Side-chain swaps in a minibinder against a NIPSNAP family protein

A methionine on one of the target's helices marks this site, and the starting binder surrounds it with phenylalanines. The target is a NIPSNAP family containing protein from Pseudomonadota, and the binder is a 93-residue minibinder. All structures and effects on binding here come from computation, and none from measurement.

Target sequence: MLYDVRTYTCRAGTLKKHLSLYAQSGFDIQRHHLGEPLAYLQTETGNVNSYTHIWIYQNAADREQRRATLQRDPKWQDYLMESAQAGYLLSQETRLMVPTSFFKP

Starting binder: DEEAEEYEGFLERFLRFYRNPNFRRAFRRFLRLHIPEEEARQIEEFLDDALHGHHHHNRHHRLRIAKLILRAFDEMIDPDGPEGFLDKPRRRR

Predicted starting complex, target first:
């Protein structure tokens, strides 16, 4: 299994606005194409203007295929445009990870 | 062609957003920083022509530009891989 760990940072004071926009316009579409996320967490201490979301795929080919169908969905494209126009996001960090042998989430 | 109609729909929606000066400024900055210079110029010229009502680009050209815009846009908001490991050309001067 392949884990896509993504941490996004928003401009100070805009995280709640960004998450509301995503919840309204992006989450259901992304979930439809990618399946249920493992986690969707906002940072409690540290960089409180950030959040982390984790998606699970069978392998790299599965990830490529599902992301391709997502990227072609007009509803997802509209969310991307609304997000860009809002300008809340500052940066995104991603990591592809695999489970350790001693624990499988 | 179903694919061509899909990209035309995307382009129409994108152009409505591109009329917003804040969106346009942000997208142009992204193009300059992350997209090859010639490719970024082609995108900007097409969008500026469309903004001024000049819609005389042939179908193949419009489809190619729409695909370039969508790909650039995905990189702006939902990047495929770790940004710190990408060795992408930077816009020159």
């Amino acid at each position: 299994m392949l884990y896509d760990v993504r941490t996004y940072t928003c401009r100070a004071g805009t995280l709640k606005k960004h998450l509301s926009l995503y919840a309204q316009s992006g989450f259901d579409i992304q979930r439809h194409h990618l399946g249920e996320p493992l986690a969707y967490l906002q940072t409690e201490t540290g960089n409180v203007n950030s959040y982390t979301h984790i998606w699970i795929y069978q392998n790299a080919a599965d990830r490529e295929q599902r992301r391709a169908t997502l990227q072609r969905d007009p509803k997802w494209q509209d969310y991307l445009m609304e997000s860009a126009q809002a300008g809340y996001l500052l940066s995104q960090e991603t990591r592809l990870m695999v489970p350790t042998s001693f624990f499988k989430p | 062609d179903e694919e061509a109609e899909e990209y035309e729909g995307f382009l129409e929606r994108f152009l409505r957003f591109y009329r917003n000066p804040n969106f346009r400024r942000a997208f142009r900055r992204f193009l300059r920083l992350h997209i090859p210079e010639e490719e970024a110029r082609q995108i900007e010229e097409f969008l500026d022509d469309a903004l001024h009502g000049h819609h005389h680009h042939n179908r193949h050209h419009r489809l190619r530009i729409a695909k370039l815009i969508l790909r650039a846009f995905d990189e702006m908001i939902d990047p495929d891989g770790p940004e710190g490991f990408l060795d992408k050309p930077r816009r020159r001067r």

The methionine is target M81, covered by binder F10, F14, F17, F23 and F73. Beside this patch, a binder loop carrying D78, P79 and D80 meets target R6, R63 and R67. Every swap is in the binder and is made on the running best, initially the starting design.

Mutant 1. Against the running best, E6Q+F23P+P79V+E83R likely ties on predicted binding. Binder Q6 trades a salt bridge with target R72 for a hydrogen bond. In helix 2, P23 gives up target M81 and A84, while loop residue V79 leaves target R6, R67 and Q92 for E93 as the pose shifts. The contacts do not explain why these losses cost so little. The start stays.

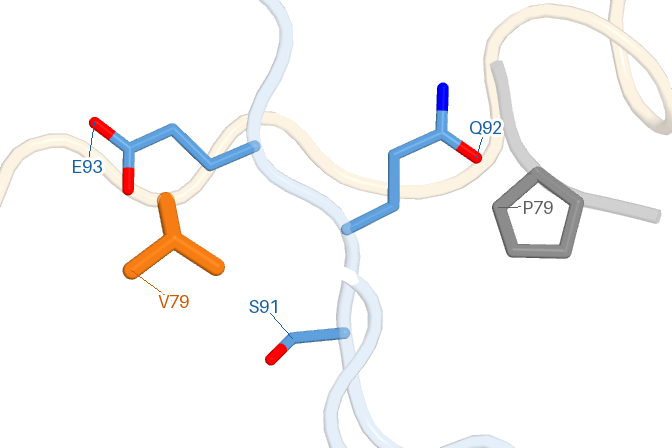
P79V near target S91, Q92 and E93, with the old binder laid onto the new pose, the old side chain gray, the new orange and target residues blue. In every panel, a dashed line is a polar contact in that particular model; the text follows the consensus of the predictions, so the two can differ.

Mutant 2. The F17K+F73Y change is predicted to hurt binding badly, and no reliable pose emerges. Binder F17 in helix 1 and F73 in helix 4 both start against target M81. Adding a charge and a hydroxyl to that nonpolar patch may be costly, though neither swap is isolated.

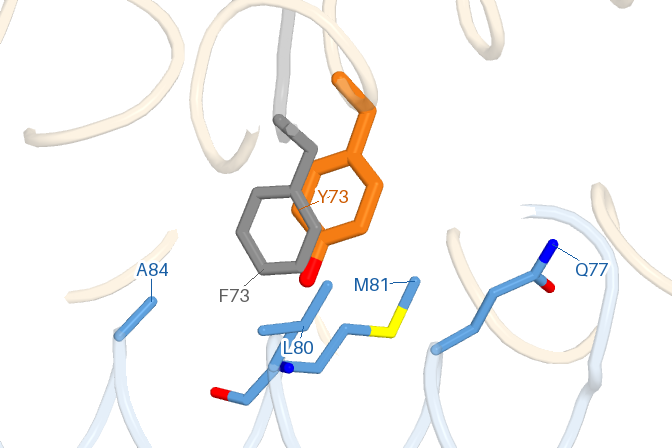
F73Y with target Q77, L80, M81 and A84.

Mutant 3. The model says E3Y+F14D+F17L+D74L greatly weakens the interface, leaving the binder's placement uncertain. Beforehand, binder E3 grazes target R72, F14 and F17 cover target M81, and D74 rests on target Q71. An aspartate facing the methionine is a plausible culprit among the four swaps.

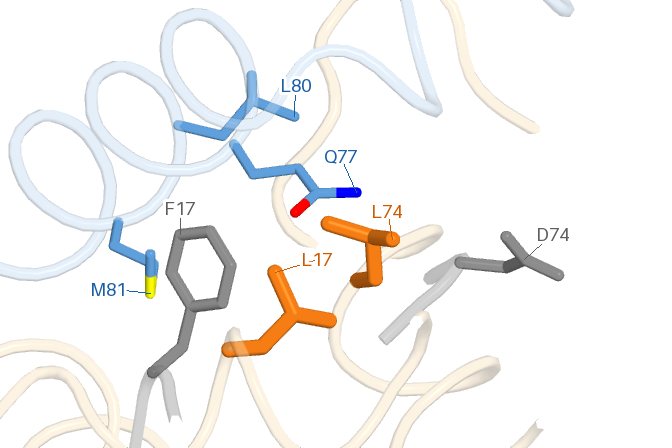
F17L and D74L with target Q77, L80 and M81, the old binder laid onto the new pose.

Mutant 4. P82I likely loses to the running best on predicted binding. The loop proline only brushes target T94, and the mutant has no dependable pose. So slight a contact does not explain the loss; the proline may help shape the loop.

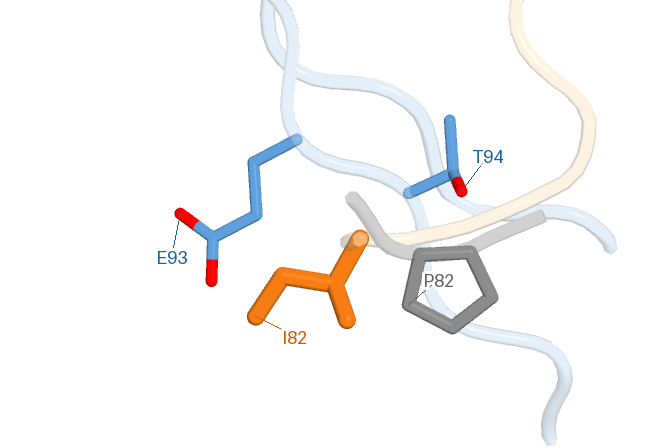
P82I with target E93 and T94.

Mutant 5. The N20Y+P79H change hurts modelled binding. Binder N20 originally lies against target Q85, while P79 touches target Q92 and hydrogen-bonds through its backbone to R6 and R67. Both loop positions grow bulkier, but the new pose is too uncertain to show which matters.

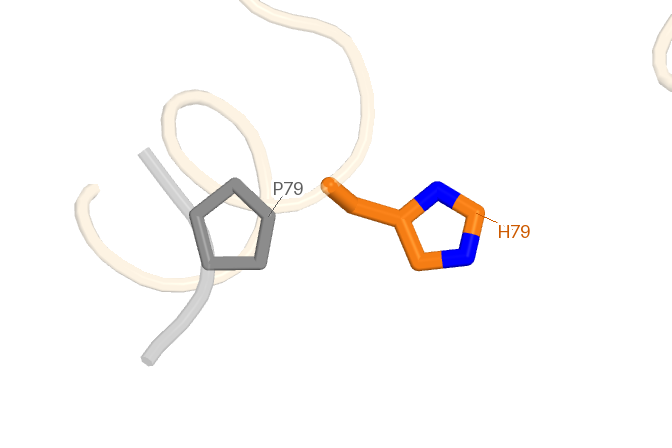
P79H, the old binder laid onto the new pose, with no target residue near enough to draw.

Mutant 6. The model says D74I+D87L strengthens the interface. In helix 4, I74 keeps the aspartate's contact with target Q71, and binder position 87 has no steady partner before or after. Binder F23 loses target Q85. The contacts leave the gain unexplained, though isoleucine may fit better along the glutamine's methylene groups. Both swaps enter the running best.

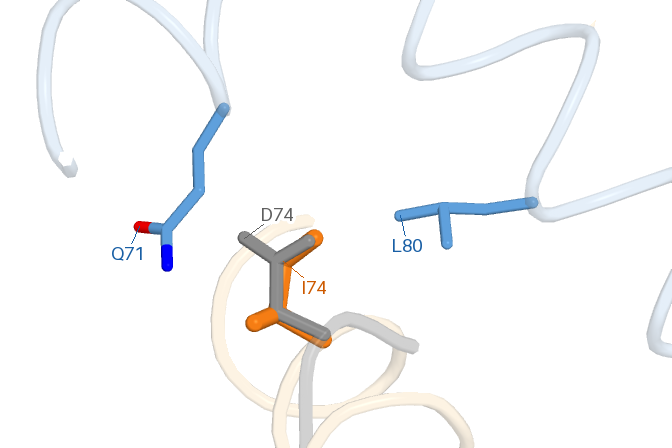
D74I with target Q71 and L80.

Mutant 7. Against the running best, F10L+D78Q+L86I+K88L likely loses heavily on predicted binding, with no trustworthy pose. Before the swaps, binder F10, L86 and K88 touch target M81, S91 and L90 respectively, and binder D78 forms a salt bridge with target R6. Glutamine cannot keep that charge pairing, which may be part of the cost.

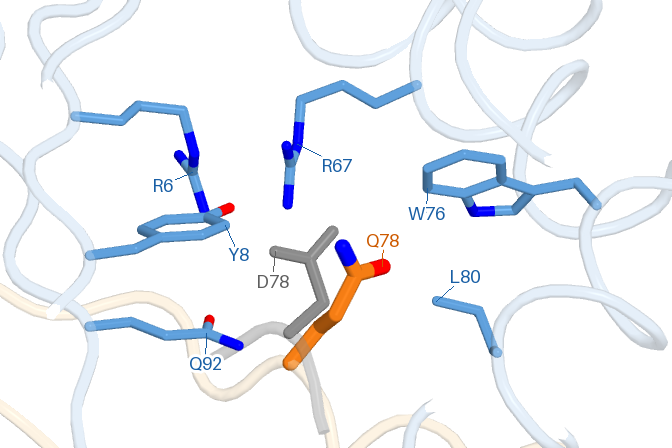
D78Q with target R6, Y8, R67, W76, L80 and Q92.

Mutant 8. The F10Q change sharply hurts predicted binding, and the binder can no longer be placed with confidence. This lone swap in helix 1 replaces a ring lying on target M81 with a polar amide. Methionine packs well against aromatic rings, so lost nonpolar packing is the likely reason.

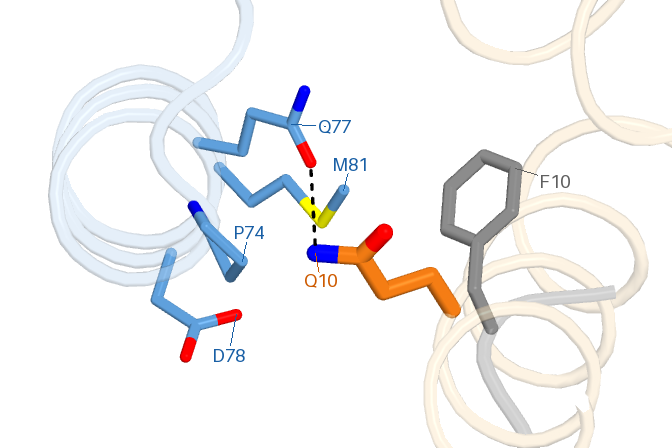
F10Q with target P74, Q77, D78 and M81, the old binder laid onto the new pose.

Mutant 9. The model says R13V severely weakens the interface. From helix 1, the arginine lies on target P74, hydrogen-bonds to target Q77 and forms a salt bridge with target D78. Valine touches only target M81. Nonpolar contact with the methionine apparently cannot replace the arginine's reach and charge.

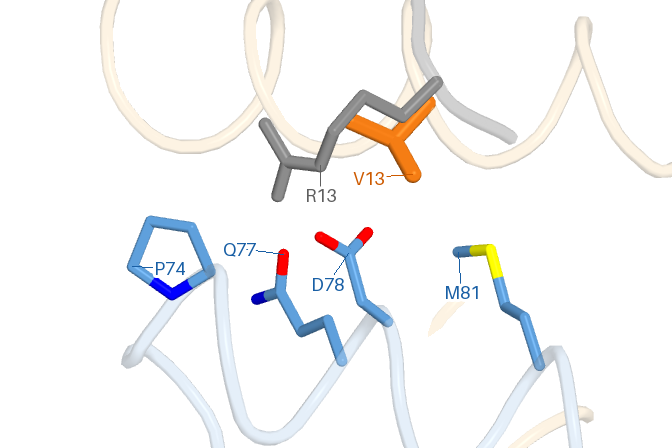
R13V with target P74, Q77, D78 and M81.

Mutant 10. P79L likely loses to the running best on computed binding. The pose shifts, the backbone hydrogen bond at this position moves from target R6 to Q92, and binder F85 meets target A84. Losing the hold on R6 may matter more than the leucine side chain itself.

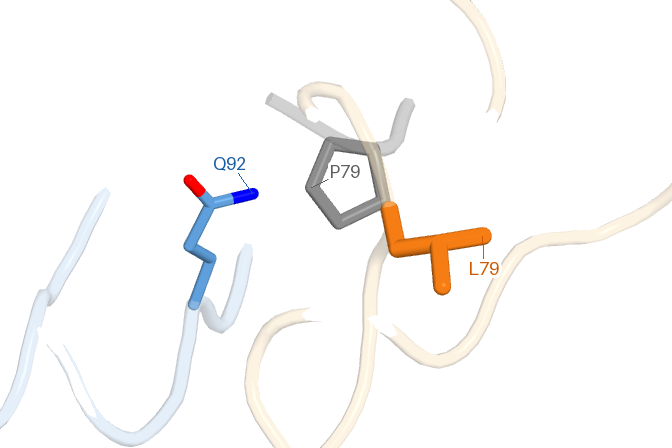
P79L with target Q92.

Mutant 11. The F17L change helps predicted binding and joins the running best. Leucine keeps target M81 and Q85 but lets go of E82. Along helix 1, binder Y7 gains target R72, and binder R13 adds packing on target D78 and a hydrogen bond to the backbone of target P74. The benefit may come from how the whole helix settles in this design.

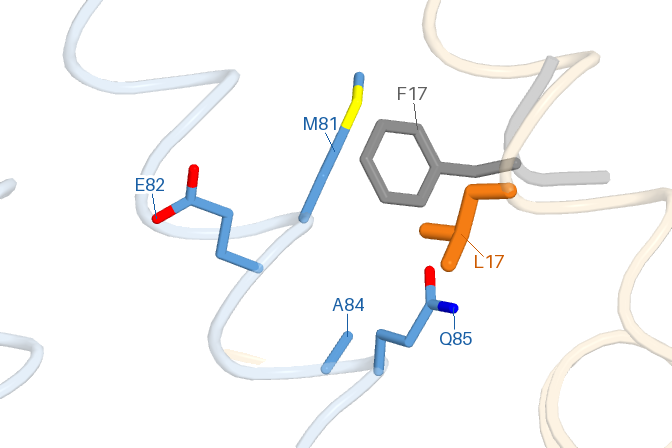
F17L with target M81, E82, A84 and Q85.

Mutant 12. The model says F73L strengthens the interface, and the swap is carried forward. Leucine holds target L80 and M81 while releasing A84. In the shifted pose, binder M76 takes over A84 and makes a backbone hydrogen bond to target Q92, and binder I77 reaches target S83. A smaller side chain may seat helix 4 better, outweighing binder R13's lost hydrogen bond to target P74 and binder D80's lost salt bridge with target R63.

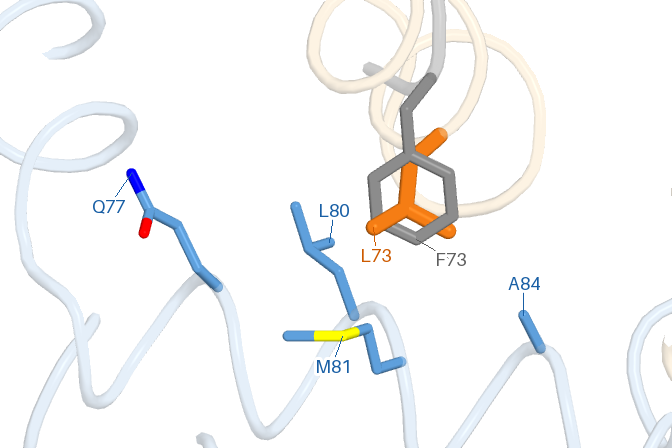
F73L with target Q77, L80, M81 and A84.

Mutant 13. Against the running best, Y7D+L70Q+I77M+P79G likely loses by a wide margin on predicted binding. As the pose moves, binder D7 has no steady partner, Q70 only skims target Q77, M77 loses target L89, and G79 keeps only its backbone bond to target R6. Binder R13 also loses its hydrogen bond to target Q77. Thinner packing and a looser loop may outweigh the contacts that binder D78 gains.

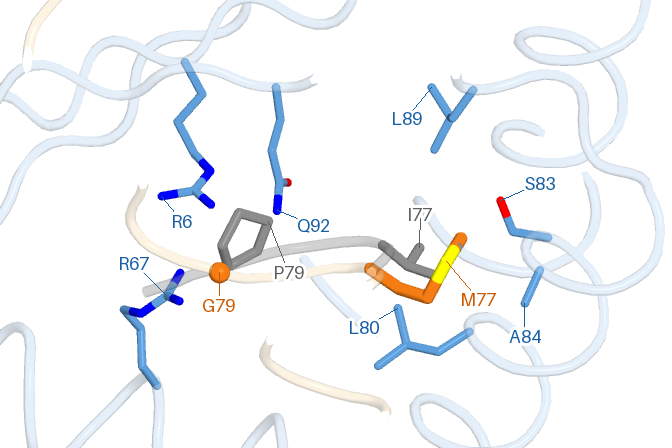
I77M and P79G with target R6, R67, L80, S83, A84, L89 and Q92.

Mutant 14. The L17F+G84I+F85N+L87D change helps modelled binding and becomes the running best. In the binder's strand, I84 now makes a backbone-to-backbone hydrogen bond with target Q92, and N85 lies on target S91. Restored D87 forms a salt bridge with target R11 and touches L90, while restored F17 regains target E82. Binder positions 84, 85 and 87 previously lack steady contacts, so docking along the target's strand plausibly helps, although no swap is isolated. Binder R29 also comes near the like charge of target R11.

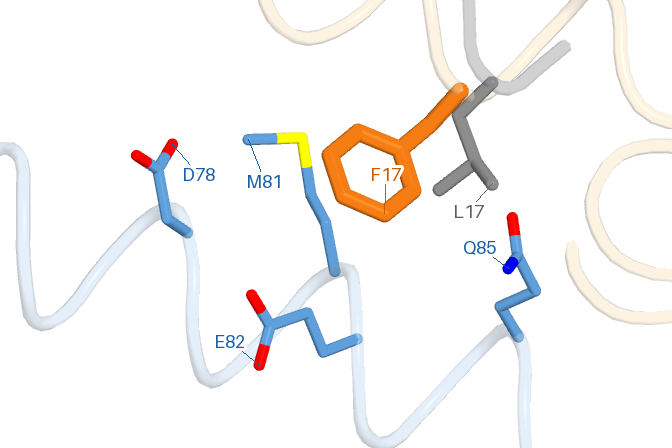
L17F with target D78, M81, E82 and Q85.

Mutant 15. The model says F17M leaves the interface about as strong, so F17 stays. Methionine keeps target M81 and Q85 but not E82, and binder F10 slips off M81. Position 17 seems to accept several sizeable nonpolar side chains.

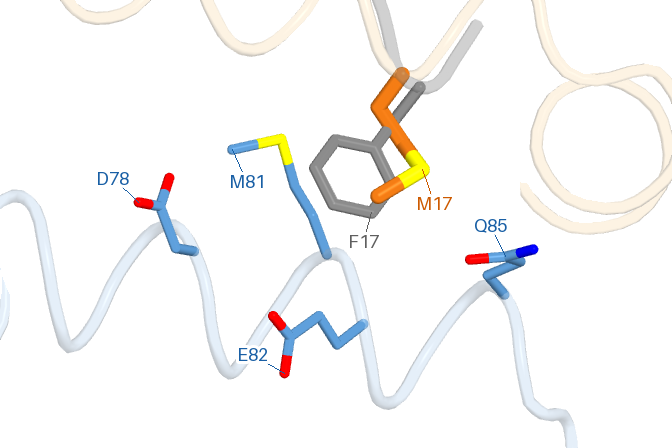
F17M with target D78, M81, E82 and Q85.

Mutant 16. Against the current running best, P79L likely ties on predicted binding and is not kept. Unlike in mutant 10, leucine preserves the backbone hydrogen bond to target R6, along with that to R67, and adds one to Q92. The newly docked binder strand may steady the loop enough to tolerate losing proline.

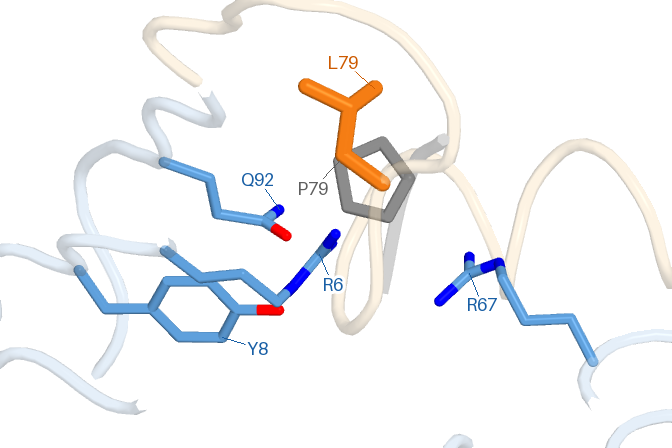
P79L with target R6, Y8, R67 and Q92.

Mutant 17. The F14A+F23M+D78E+D80L change is expected to hurt binding greatly. Binder A14 hardly reaches target M81, and M23 loses target M81 and A84. Binder E78 keeps the aspartate's contacts and adds target Q30, but binder L80 forfeits the salt bridge with target R67. Uncovering the methionine and removing a charge pair probably share the blame.

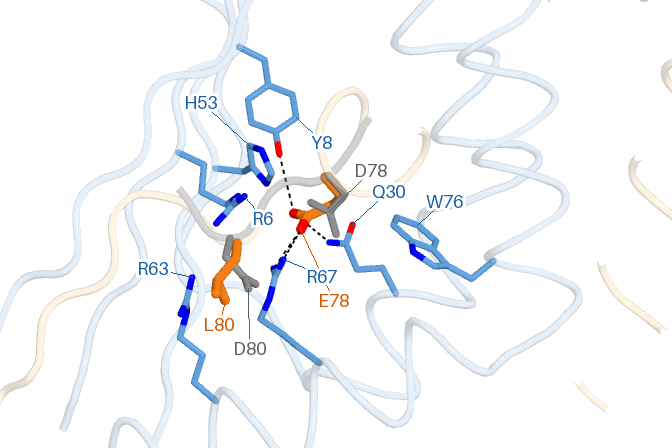
D78E and D80L with target R6, Y8, Q30, H53, R63, R67 and W76.

Mutant 18. The model says F17G+F23S+D78Y+N85V drastically weakens the interface. Binder G17 and S23 both leave target M81, and V85 leaves target S91. In a shifted pose, binder Y78 lies against target R6 and R67 without the salt bridges, and the hydrogen bond to target Y8 goes. Damage to both the nonpolar patch and the charged loop likely adds up.

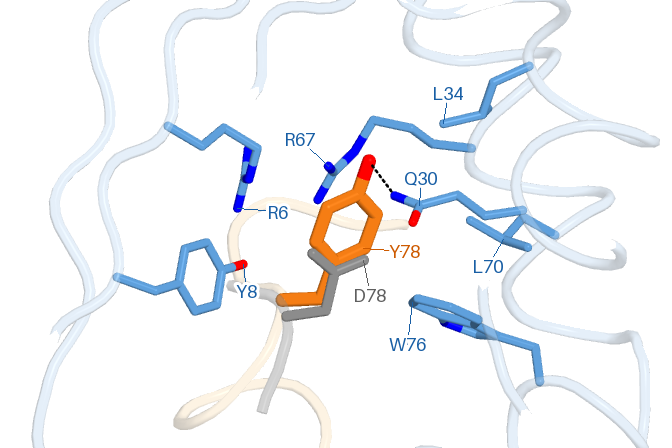
D78Y with target R6, Y8, Q30, L34, R67, L70 and W76.

Mutant 19. E6S+F23Y+N85I+L86M likely loses to the running best on predicted binding. Binder position 6 grazes target R72 either way. Binder Y23 drops target M81, I85 only brushes target L90 and S91, and M86 loses target L89 while keeping its backbone bond to L90. Several small packing losses may combine.

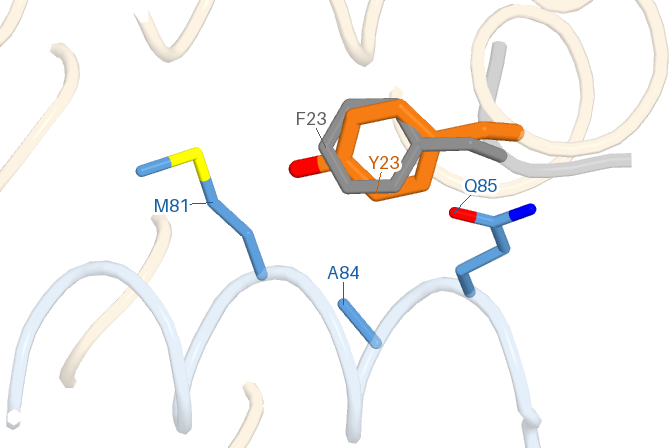
F23Y with target M81, A84 and Q85.

The overall best is mutant 14, which is predicted to bind far better than the start and has a confidently modelled interface. It differs from the start by F73L+D74I+G84I+F85N, since positions 17 and 87 return to their original residues.

Final binder: DEEAEEYEGFLERFLRFYRNPNFRRAFRRFLRLHIPEEEARQIEEFLDDALHGHHHHNRHHRLRIAKLILRALIEMIDPDGPEINLDKPRRRR

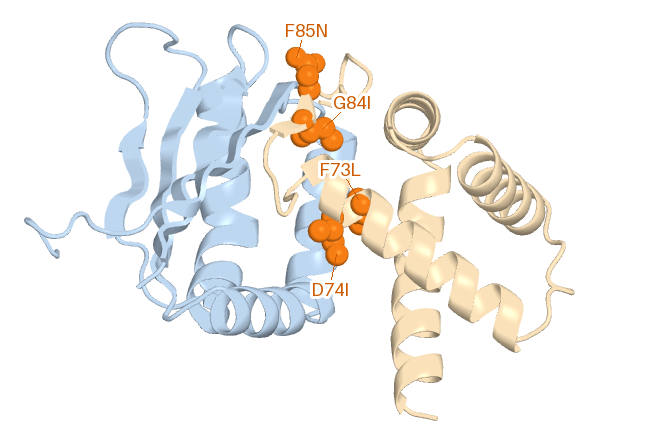
The whole final complex, with the target pale blue, the binder pale orange and side chains that differ from the start as orange spheres.

The predictions favor a nonpolar cover over target M81: phenylalanines at binder 10, 14 and 23, and phenylalanine, leucine or methionine at 17. Beside it, they favor binder R13 reaching target Q77 and D78. Single swaps support F10 and R13 directly, whereas F14 and F23 change only in combinations, and one mutant lacking F23 ties. In helix 4, they favor leucine over phenylalanine at 73, in a design that also has nonpolar L70, I74 and I77.

Toward target R6, R63 and R67, the favored binder loop carries acids at 78 and 80 and keeps the backbone hydrogen bonds of 79, where tolerance for replacing proline depends on the surroundings. Beyond it, binder P82, I84 and L86 pair their backbones with target T94, Q92 and L90, and binder D87 meets target R11. The predictions argue against polar or tiny side chains around the methionine, a short nonpolar residue at 13, isoleucine at 82 and, on the evidence of combined swaps only, removing the loop's negative charges.